# Nanobody recognition of a tetratricopeptide repeat protein

The target is a tetratricopeptide repeat-containing protein from Actinomycetes.

Target sequence: MLTPEFKSGTSSDEGRTLLPSLAAQLTGDPDTARDGFERVFKARKGTHSGDVADVLLGNLLIQSGDPAAALEPLSYTRGRCDGTFAGYAAHLEWHVLIGQDEKERASKVLQ

Starting nanobody binder, numbered sequentially along the chain: QVQLVESGGGLVQAGGSLRLSCAASRSTDIPTNMGWYRQAPGKQRELVADIKSSGRTIYADSVKGRFTIARDNAKNTAYLQMNSLKPEDTAVYYCNAFFPDYDYSDLWGQGTQVTVSS

A model of the two together, with the target as the first chain:
């Protein structure tokens, strides 16, 4: 069975890979930014750079008024037991769930 | 236990078409996404296409205009229509789906070989 688990380290390539998507976000093109973050996340699942893209995607969706859509990327990153961003993703996910009046789900995310 | 069952691979001439399918067995939950990745020998696995339960799609640049992904949420099944196939599309194609329940499940299929001959 092929496992999706990958090991990666931080590199300067991470910033260069995400730069077009960040630029799109900063210049007011959130649809292009969303597409770019999703592409990096999907291409690098299970790695540090994938987690960075995933958190950036979650933040973008919250800021652009689609917080329900952020639950998918945030729950994926929270679920990675060895991920650097798991706690941060859980915090964002909690905020989304509280905003949706999902108090039981929100409390479980932080546990 | 949820499993992804893949089918539809095989050998095809360049310019031909194949249709891959991937069904999530034994699940009443709808995955947030279903998608396809591919890996050729000696290369890293790469995204091919992904589709959300909402219908939003993502394609690799190398397949845009040639491949179409679709899903049937009632059957928890995704389909990848691959047209105008090229030898560089030769790879093992893996289905992927994420189920965001409290038990967290990021599932992968066993892979199906697609071989495009010149």
């Amino acid at each position: 069975m092929l496992t999706p688990e990958f090991k990666s380290g931080t590199s300067s390539d991470e910033g260069r890979t995400l730069l077009p998507s960040l630029a799109a976000q900063l210049t007011g093109d959130p649809d292009t930014a969303r597409d770019g973050f999703e592409r990096v996340f999907k291409a690098r699942k299970g790695t540090h750079s994938g987690d960075v893209a995933d958190v950036l995607l979650g933040n973008l969706l919250i800021q652009s008024g689609d917080p329900a859509a952020a639950l998918e990327p945030l729950s994926y990153t929270r679920g990675r037991c060895d991920g650097t961003f798991a706690g941060y993703a859980a915090h964002l996910e909690w905020h989304v769930l509280i905003g949706q009046d999902e108090k039981e789900r929100a409390s479980k995310v932080l546990q | 236990q949820v499993q992804l069952v893949e089918s539809g691979g095989g050998l095809v001439q360049a310019g031909g078409s194949l249709r891959l399918s991937c069904a999530a067995s034994r699940s009443t939950d709808i995955p947030t996404n279903m998608g396809w990745y591919r890996q050729a020998p000696g290369k890293q696995r790469e995204l091919v296409a992904d589709i959300k339960s909402s219908g939003r799609t993502i394609y690799a640049d190398s397949v845009k205009g040639r491949f179409t992904i679709a899903r049937d949420n009632a059957k928890n099944t995704a389909y990848l229509q691959m047209n105008s196939l090229k030898p560089e599309d030769t790879a093992v194609y893996y289905c992927n789906a994420f189920f965001p329940d409290y038990d967290y499940s990021d599932l992968w299929g066993q892979g199906t070989q697609v071989t495009v001959s010149s």

All structures and binding outcomes described here are predictions from a computer model, and none has been measured.

1. Tryptophan in place of Tyr104, in the binder's CDR3 loop, is predicted to bind worse than the starting design. The tyrosine rests against target Gly79, whereas the variant cannot be placed on the target with confidence. Glycine lets a ring approach the backbone closely, and the larger indole may not fit the same space.

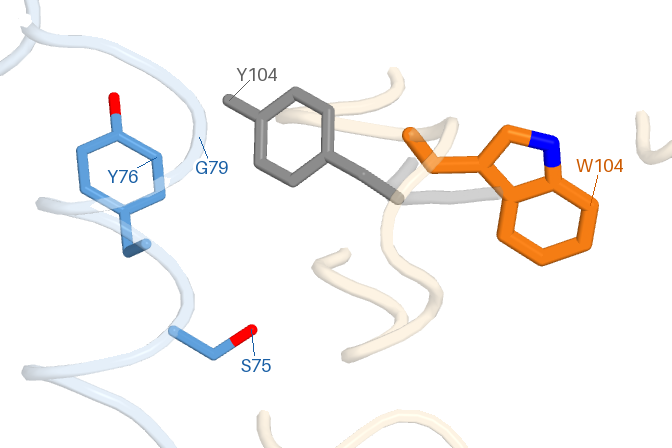
Tryptophan in place of Tyr104, with the old side chain in gray, the new one in orange, and target Ser75, Tyr76 and Gly79 in blue. Only one of the repeated predictions is pictured each time, with dashes for its possible hydrogen bonds; the description keeps to bonds found in a majority of the models.

2. Glycine in place of Asp50, leucine in place of Ile58, histidine in place of Tyr59 and isoleucine in place of Asn96 are together predicted to be damaging. In the starting CDR2, Asp50 forms a salt bridge with target Lys42, Ile58 lies against target Glu38, and the Tyr59 backbone hydrogen-bonds to target Arg39. In CDR3, Asn96 hydrogen-bonds to target Lys45. No reliable pose emerges, perhaps because both lysines lose polar partners.

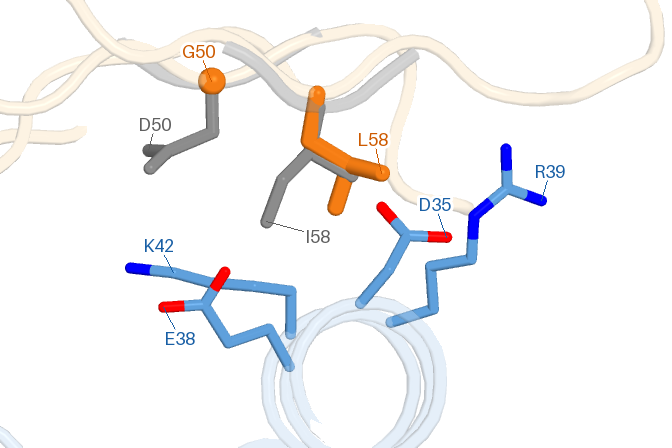
Leucine in place of Ile58 and glycine in place of Asp50, laid onto the earlier pose beside target Asp35, Glu38, Arg39 and Lys42.

3. A variant with serine in place of Thr32, aspartate in place of Tyr59, tryptophan in place of Tyr102 and glutamate in place of Asp106 is predicted to bind worse. Originally, Thr32 in CDR1 touches target Glu72, and Tyr102 in CDR3 touches target Lys108. Binder Asp106 pairs with target Lys45 while leaning on target Tyr76. Glutamate keeps that charge at a longer reach, but the pose is uncertain and no single edit can be blamed.

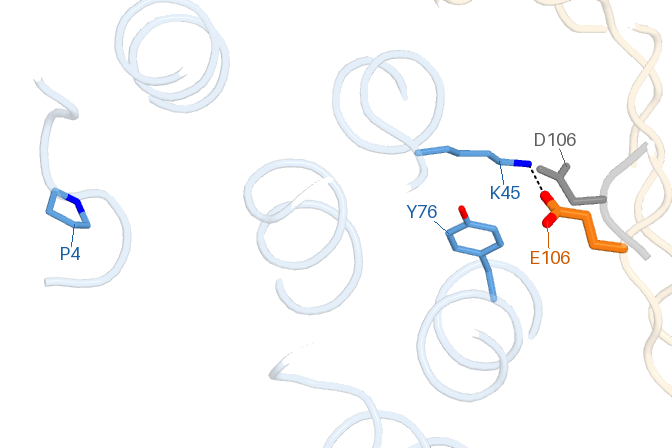
Glutamate in place of Asp106, with target Pro4, Lys45 and Tyr76.

4. Leucine in place of Lys52, leucine in place of Ile58, asparagine in place of Tyr59 and tyrosine in place of Phe98 are predicted to be damaging as a set. Binder Lys52, in CDR2, forms a salt bridge with target Glu72, and Phe98, in CDR3, lies against target Ser75 and Tyr76. The variant has no dependable pose. Losing the lysine's charge is a plausible cost, though its effect is not isolated.

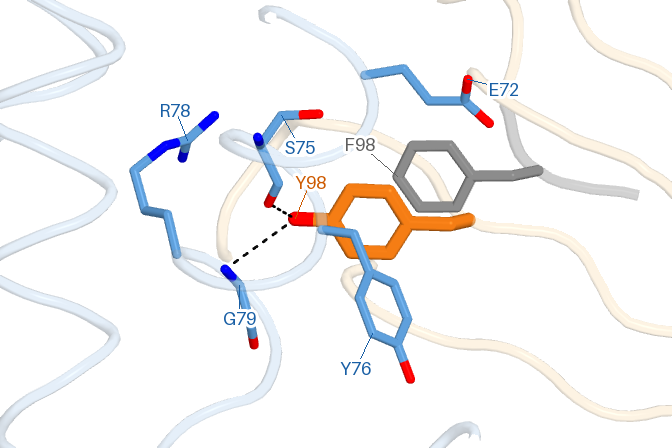
Tyrosine in place of Phe98, with target Glu72, Ser75, Tyr76, Arg78 and Gly79.

5. With aspartate in place of Asn33, in CDR1, the nanobody is predicted to bind worse. The asparagine only grazes target Lys42 and Glu72, and the variant's contacts cannot be assigned. Since the shape hardly changes, charge is the likely cause: repulsion from target Glu72 may outweigh attraction to a lysine already paired with binder Asp50.

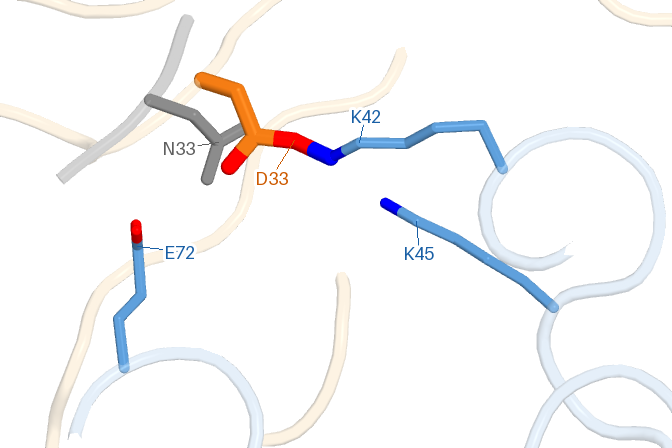
Aspartate in place of Asn33, with target Lys42, Lys45 and Glu72.

6. Combining glutamate in place of Thr32, leucine in place of Phe98, glutamate in place of Tyr102 and arginine in place of Tyr104 is predicted to be damaging. These edits strip CDR3 of rings that meet target Ser75, Tyr76, Gly79 and Lys108, and put an acid where the binder touches target Glu72. Either change could contribute, but the model offers no trustworthy arrangement to examine.

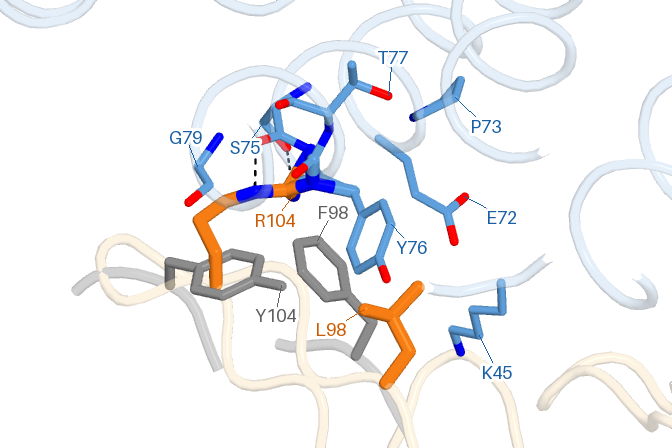
Arginine in place of Tyr104 and leucine in place of Phe98, with target Lys45, Glu72, Ser75, Tyr76 and Gly79.

7. Leucine in place of Asn96, on its own, is predicted to bind worse. The binder's amide hydrogen-bonds to target Lys45, which leucine, though similar in size, cannot do. The variant finds no convincing pose, consistent with a penalty for setting hydrocarbon against a charged amino group.

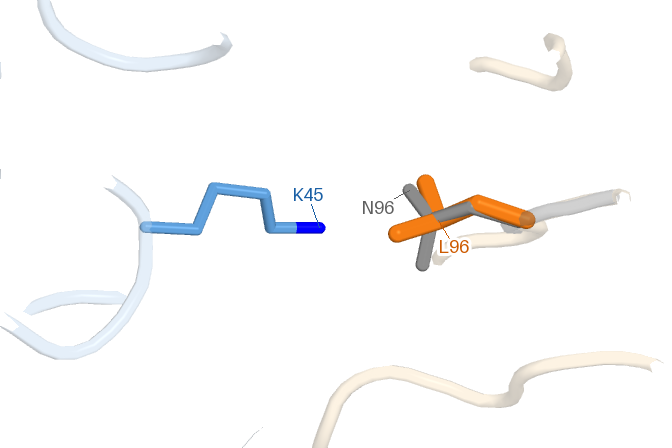
Leucine in place of Asn96, laid onto the earlier pose beside target Lys45.

8. Tryptophan in place of Phe98 is predicted to be damaging. Phenylalanine sits against target Ser75 and Tyr76, while the tryptophan variant cannot be positioned reliably. Its fused rings may be too broad for this part of the target's helix.

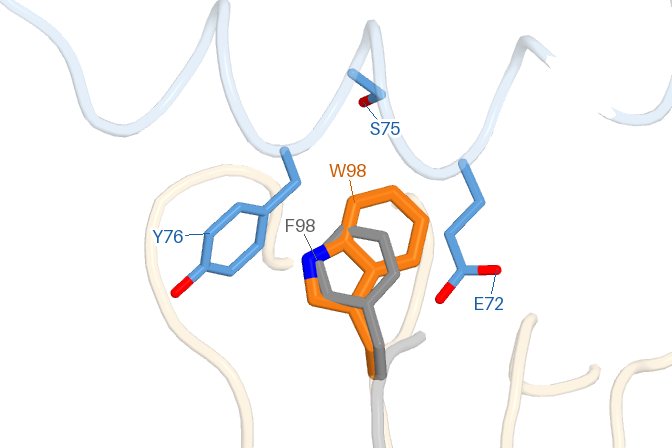
Tryptophan in place of Phe98, with target Glu72, Ser75 and Tyr76.

9. Aspartate in place of Phe98 is predicted to bind worse, leaving the starting design as the running best. The ring that met target Ser75 and Tyr76 is gone, and no clear pose results. A carboxylate might pair with target Lys45, but it could also be repelled by target Glu72 and is costly to remove from water.

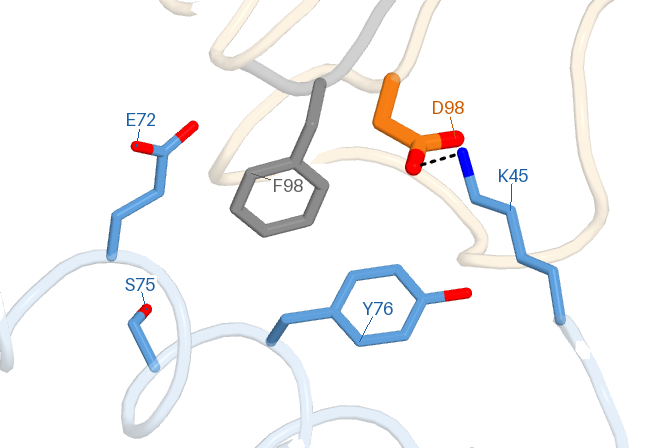
Aspartate in place of Phe98, with target Lys45, Glu72, Ser75 and Tyr76.

10. Asparagine in place of Phe98 is predicted to bind far better, and this variant becomes the running best. Ring packing gives way to a hydrogen bond with target Lys45, and the binder moves. Its Tyr37 now lies against target Lys45, its Asp103 backbone bonds to target Ser75, and its Tyr104 meets target Glu72. Binder Lys52 and Arg56 stop packing against target Glu72 and Arg34, respectively, and binder Tyr59 loses its backbone bond. The contrast with aspartate suggests that neutrality matters here, although the gain may owe much to the repositioning.

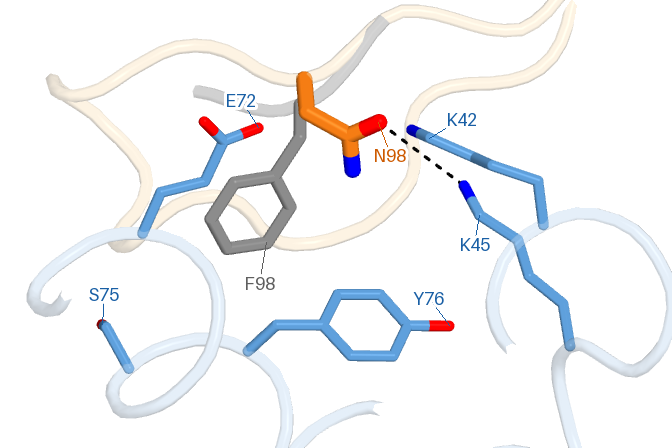
Asparagine in place of Phe98, with target Lys42, Lys45, Glu72, Ser75 and Tyr76.

11. Serine in place of Asn33 is predicted to be advantageous and is carried forward with Asn98. Where the asparagine only brushes target Lys42 and Glu72, serine makes a hydrogen bond to Lys42. Its short side chain appears to put an acceptor at a suitable distance without adding negative charge near the glutamate.

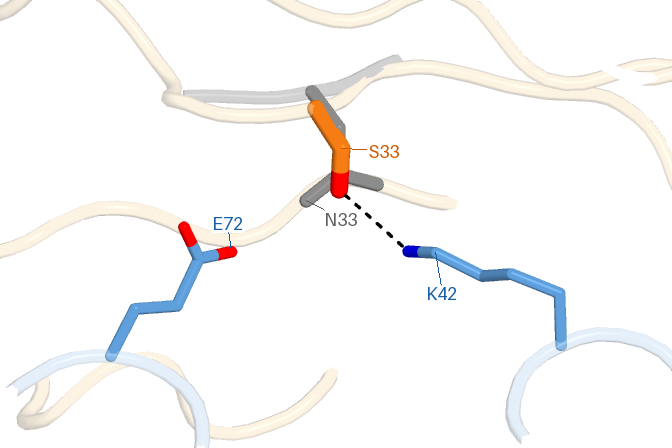
Serine in place of Asn33, with target Lys42 and Glu72.

12. With tyrosine in place of Pro100, in CDR3, the variant is predicted to bind far worse than the running best. Proline has no persistent contact, whereas tyrosine reaches target Leu71, Glu72 and Ser75. The binder shifts, and its Tyr102 engages target Arg78, Leu97 and Arg105. In exchange, binder Tyr37 leaves target Lys45, and binder Asp103 and Asp106 lose hydrogen bonds to target Ser75 and Tyr76. In this setting, the new contacts apparently fail to repay those displaced.

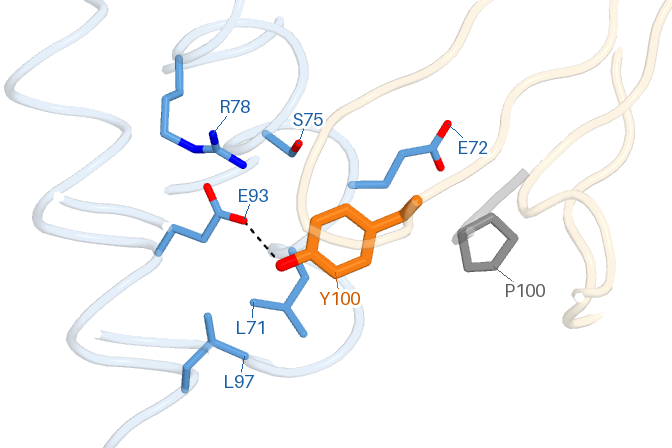
Tyrosine in place of Pro100, with target Leu71, Glu72, Ser75, Arg78, Glu93 and Leu97.

13. Aspartate in place of Asn96 is predicted to be severely damaging. The hydrogen bond to target Lys45 might seem ready to become a salt bridge, yet the variant has no credible pose. That lysine already pairs with binder Asp106, so another acid may crowd like charges together. With the leucine result, this suggests a need for a polar but uncharged side chain.

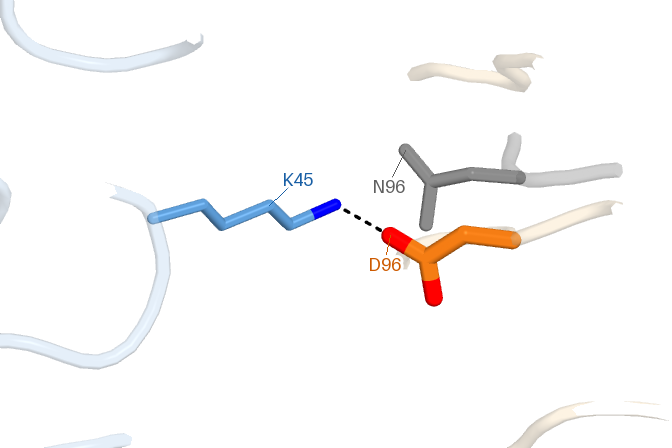
Aspartate in place of Asn96, with target Lys45.

14. A variant with leucine in place of Thr32 and tyrosines in place of Arg56, Asn98 and Pro100 is predicted to bind better. It becomes the running best, retaining Ser33. Binder Leu32 gives up threonine's hydrogen bond to target Glu72 but lies against both that residue and target Leu71. In CDR2, Tyr56 trades arginine's salt bridges with target Asp35 and Glu38 for packing against target Arg34 and Glu38, removing a positive charge near Arg34. Binder Asn98, by now only in glancing contact, yields to a ring that covers target Glu72 and Tyr76 and hydrogen-bonds to target Ser75 and the Tyr76 backbone. Binder Tyr100 nestles among target Leu71, Ser75, Glu93 and Leu97, hydrogen-bonding to Glu93. As the pose adjusts, binder Ser33, Tyr37 and Lys52 gain contacts with target Glu72, Lys42 and Glu38, respectively, while those gained by binder Tyr37, Asp103 and Tyr104 in variant 10 disappear. No edit can take sole credit, but the contrast with variant 12 suggests that Tyr100 depends on the accompanying edits.

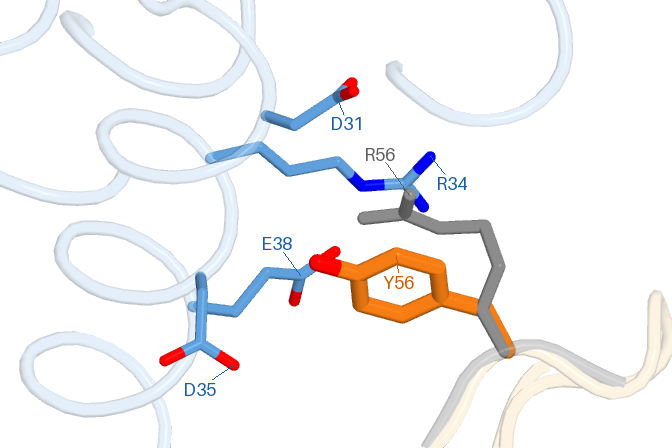
Tyrosine in place of Arg56, with the old binder laid onto the new pose beside target Asp31, Arg34, Asp35 and Glu38.

15. Glutamine in place of Tyr100 is predicted to bind far worse. The ring's packing and its hydrogen bond to target Glu93 are lost, the binder moves, and glutamine merely skims target Glu93 and Arg105. This isolates the value of Tyr100 in the running best: a flexible amide probably cannot cover target Leu71 and Leu97 as a ring does.

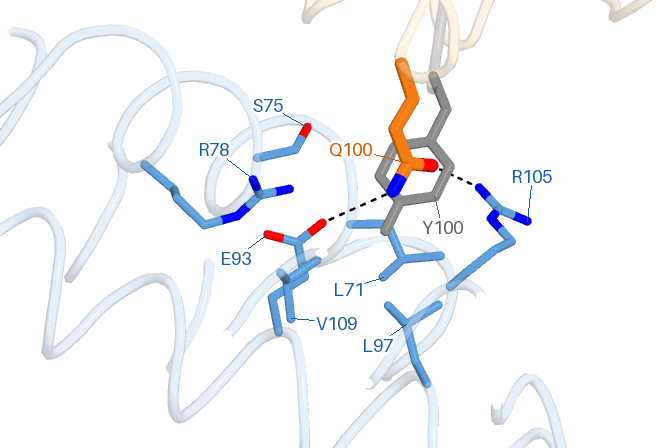
Glutamine in place of Tyr100, with target Leu71, Ser75, Glu93, Leu97 and Arg105.

16. Valine in place of Leu32, methionine in place of Ile58, aspartate in place of Tyr98 and asparagine in place of Tyr100 are jointly predicted to be highly damaging. In the running best, Ile58 meets target Glu38 and Arg39, while the other positions cover target Leu71, Glu72, Ser75 and Tyr76. The variant's placement is unresolved. Losing both rings is a likely cause, though the aliphatic edits may contribute.

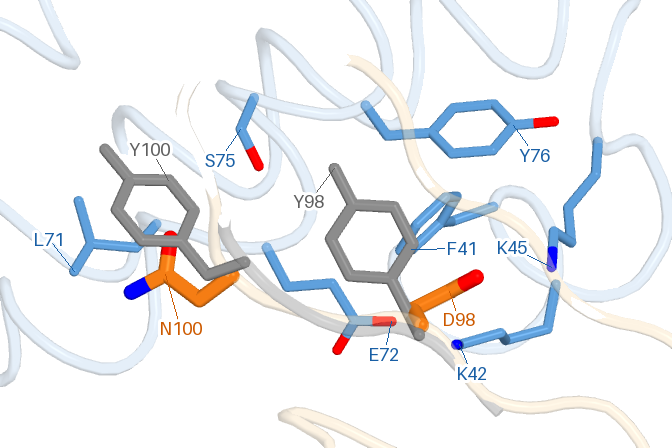
Asparagine in place of Tyr100 and aspartate in place of Tyr98, laid onto the earlier pose beside target Lys42, Lys45, Leu71, Glu72, Ser75 and Tyr76.

17. With glutamate in place of Tyr56, the nanobody is predicted to bind far worse. A salt bridge to target Arg34 replaces ring packing against target Arg34 and Glu38. In the binder's framework, Leu47 loses contact with target Ala43, and Asp61 loses its salt bridge to target Arg39. The target's Asp31, Asp35 and Glu38 flank Arg34, so this patch may repel an acid despite offering it a partner.

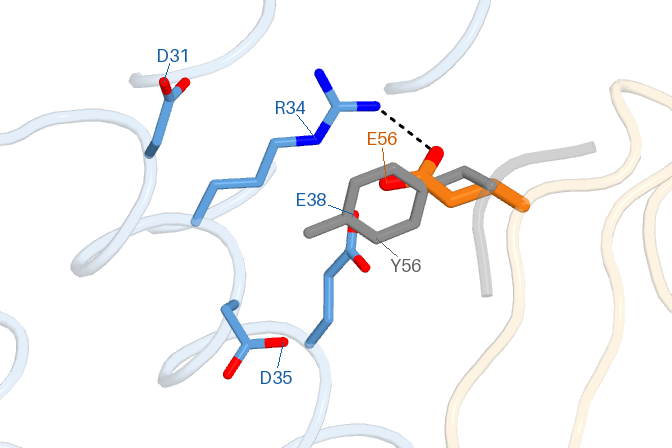
Glutamate in place of Tyr56, with target Asp31, Arg34, Asp35 and Glu38.

18. Glutamate in place of Asp50 is predicted to be strongly damaging. The salt bridge and packing with target Lys42 survive, but the longer side chain brings its charge close to target Glu38 and Glu72. Binder Ser33 and Tyr37 lose their hydrogen bonds to target Lys42, and binder Leu47 leaves target Ala43, although binder Tyr104 gains contact with target Ser75. An extra methylene seems enough to upset the network around the lysine.

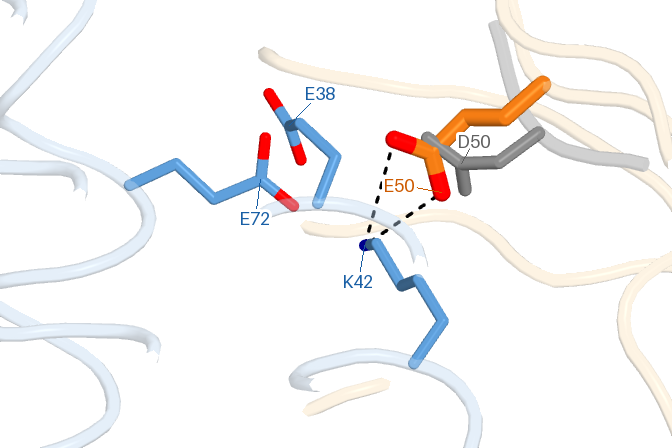
Glutamate in place of Asp50, with target Glu38, Lys42 and Glu72.

The best design overall is variant 14, which differs from the start by Leu32, Ser33, Tyr56, Tyr98 and Tyr100. It is predicted to bind far better than the starting design, and its interface is modelled with confidence.

Final sequence: QVQLVESGGGLVQAGGSLRLSCAASRSTDIPLSMGWYRQAPGKQRELVADIKSSGYTIYADSVKGRFTIARDNAKNTAYLQMNSLKPEDTAVYYCNAYFYDYDYSDLWGQGTQVTVSS

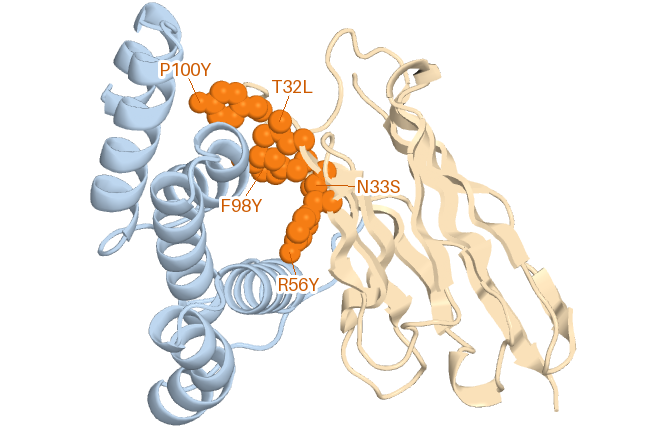
The whole final complex, with the target in pale blue, the binder in pale orange, and side chains that differ from the start as orange spheres.

The predictions favor a binder that gives the target's lysines closely fitted polar partners. Target Lys42 is held by binder Asp50 and Ser33, with binder Tyr37 bonding to its backbone. Target Lys45 takes a neutral amide from binder Asn96 and a charge from binder Asp106. Further salt bridges join binder Lys52 to target Glu38 and Glu72, binder Asp61 to target Arg39, and binder Asp101 to target Arg105, though no variant tests these alone. The binder's framework also contributes Arg45 and Trp108, which lie against target Pro4 and Phe6.

Around this polar center, the predictions favor leucine at binder position 32 together with tyrosines at 56, 98 and 100. The rings cover the target's helices, and those at 98 and 100 also make hydrogen bonds. Single edits support keeping Tyr56 and Tyr100 within this combination, while asparagine suits position 98 in the earlier pose.

The predictions argue against acids at binder positions 33, 56, 96 and 98, a longer acid at 50, leucine at 96, and tryptophan at 98 or 104. At position 100, they disfavor both glutamine and a tyrosine added without its companion edits. Where positive and negative target residues lie so close together, they generally favor keeping the salt bridges to the target's lysines and adding neutral side chains that fit.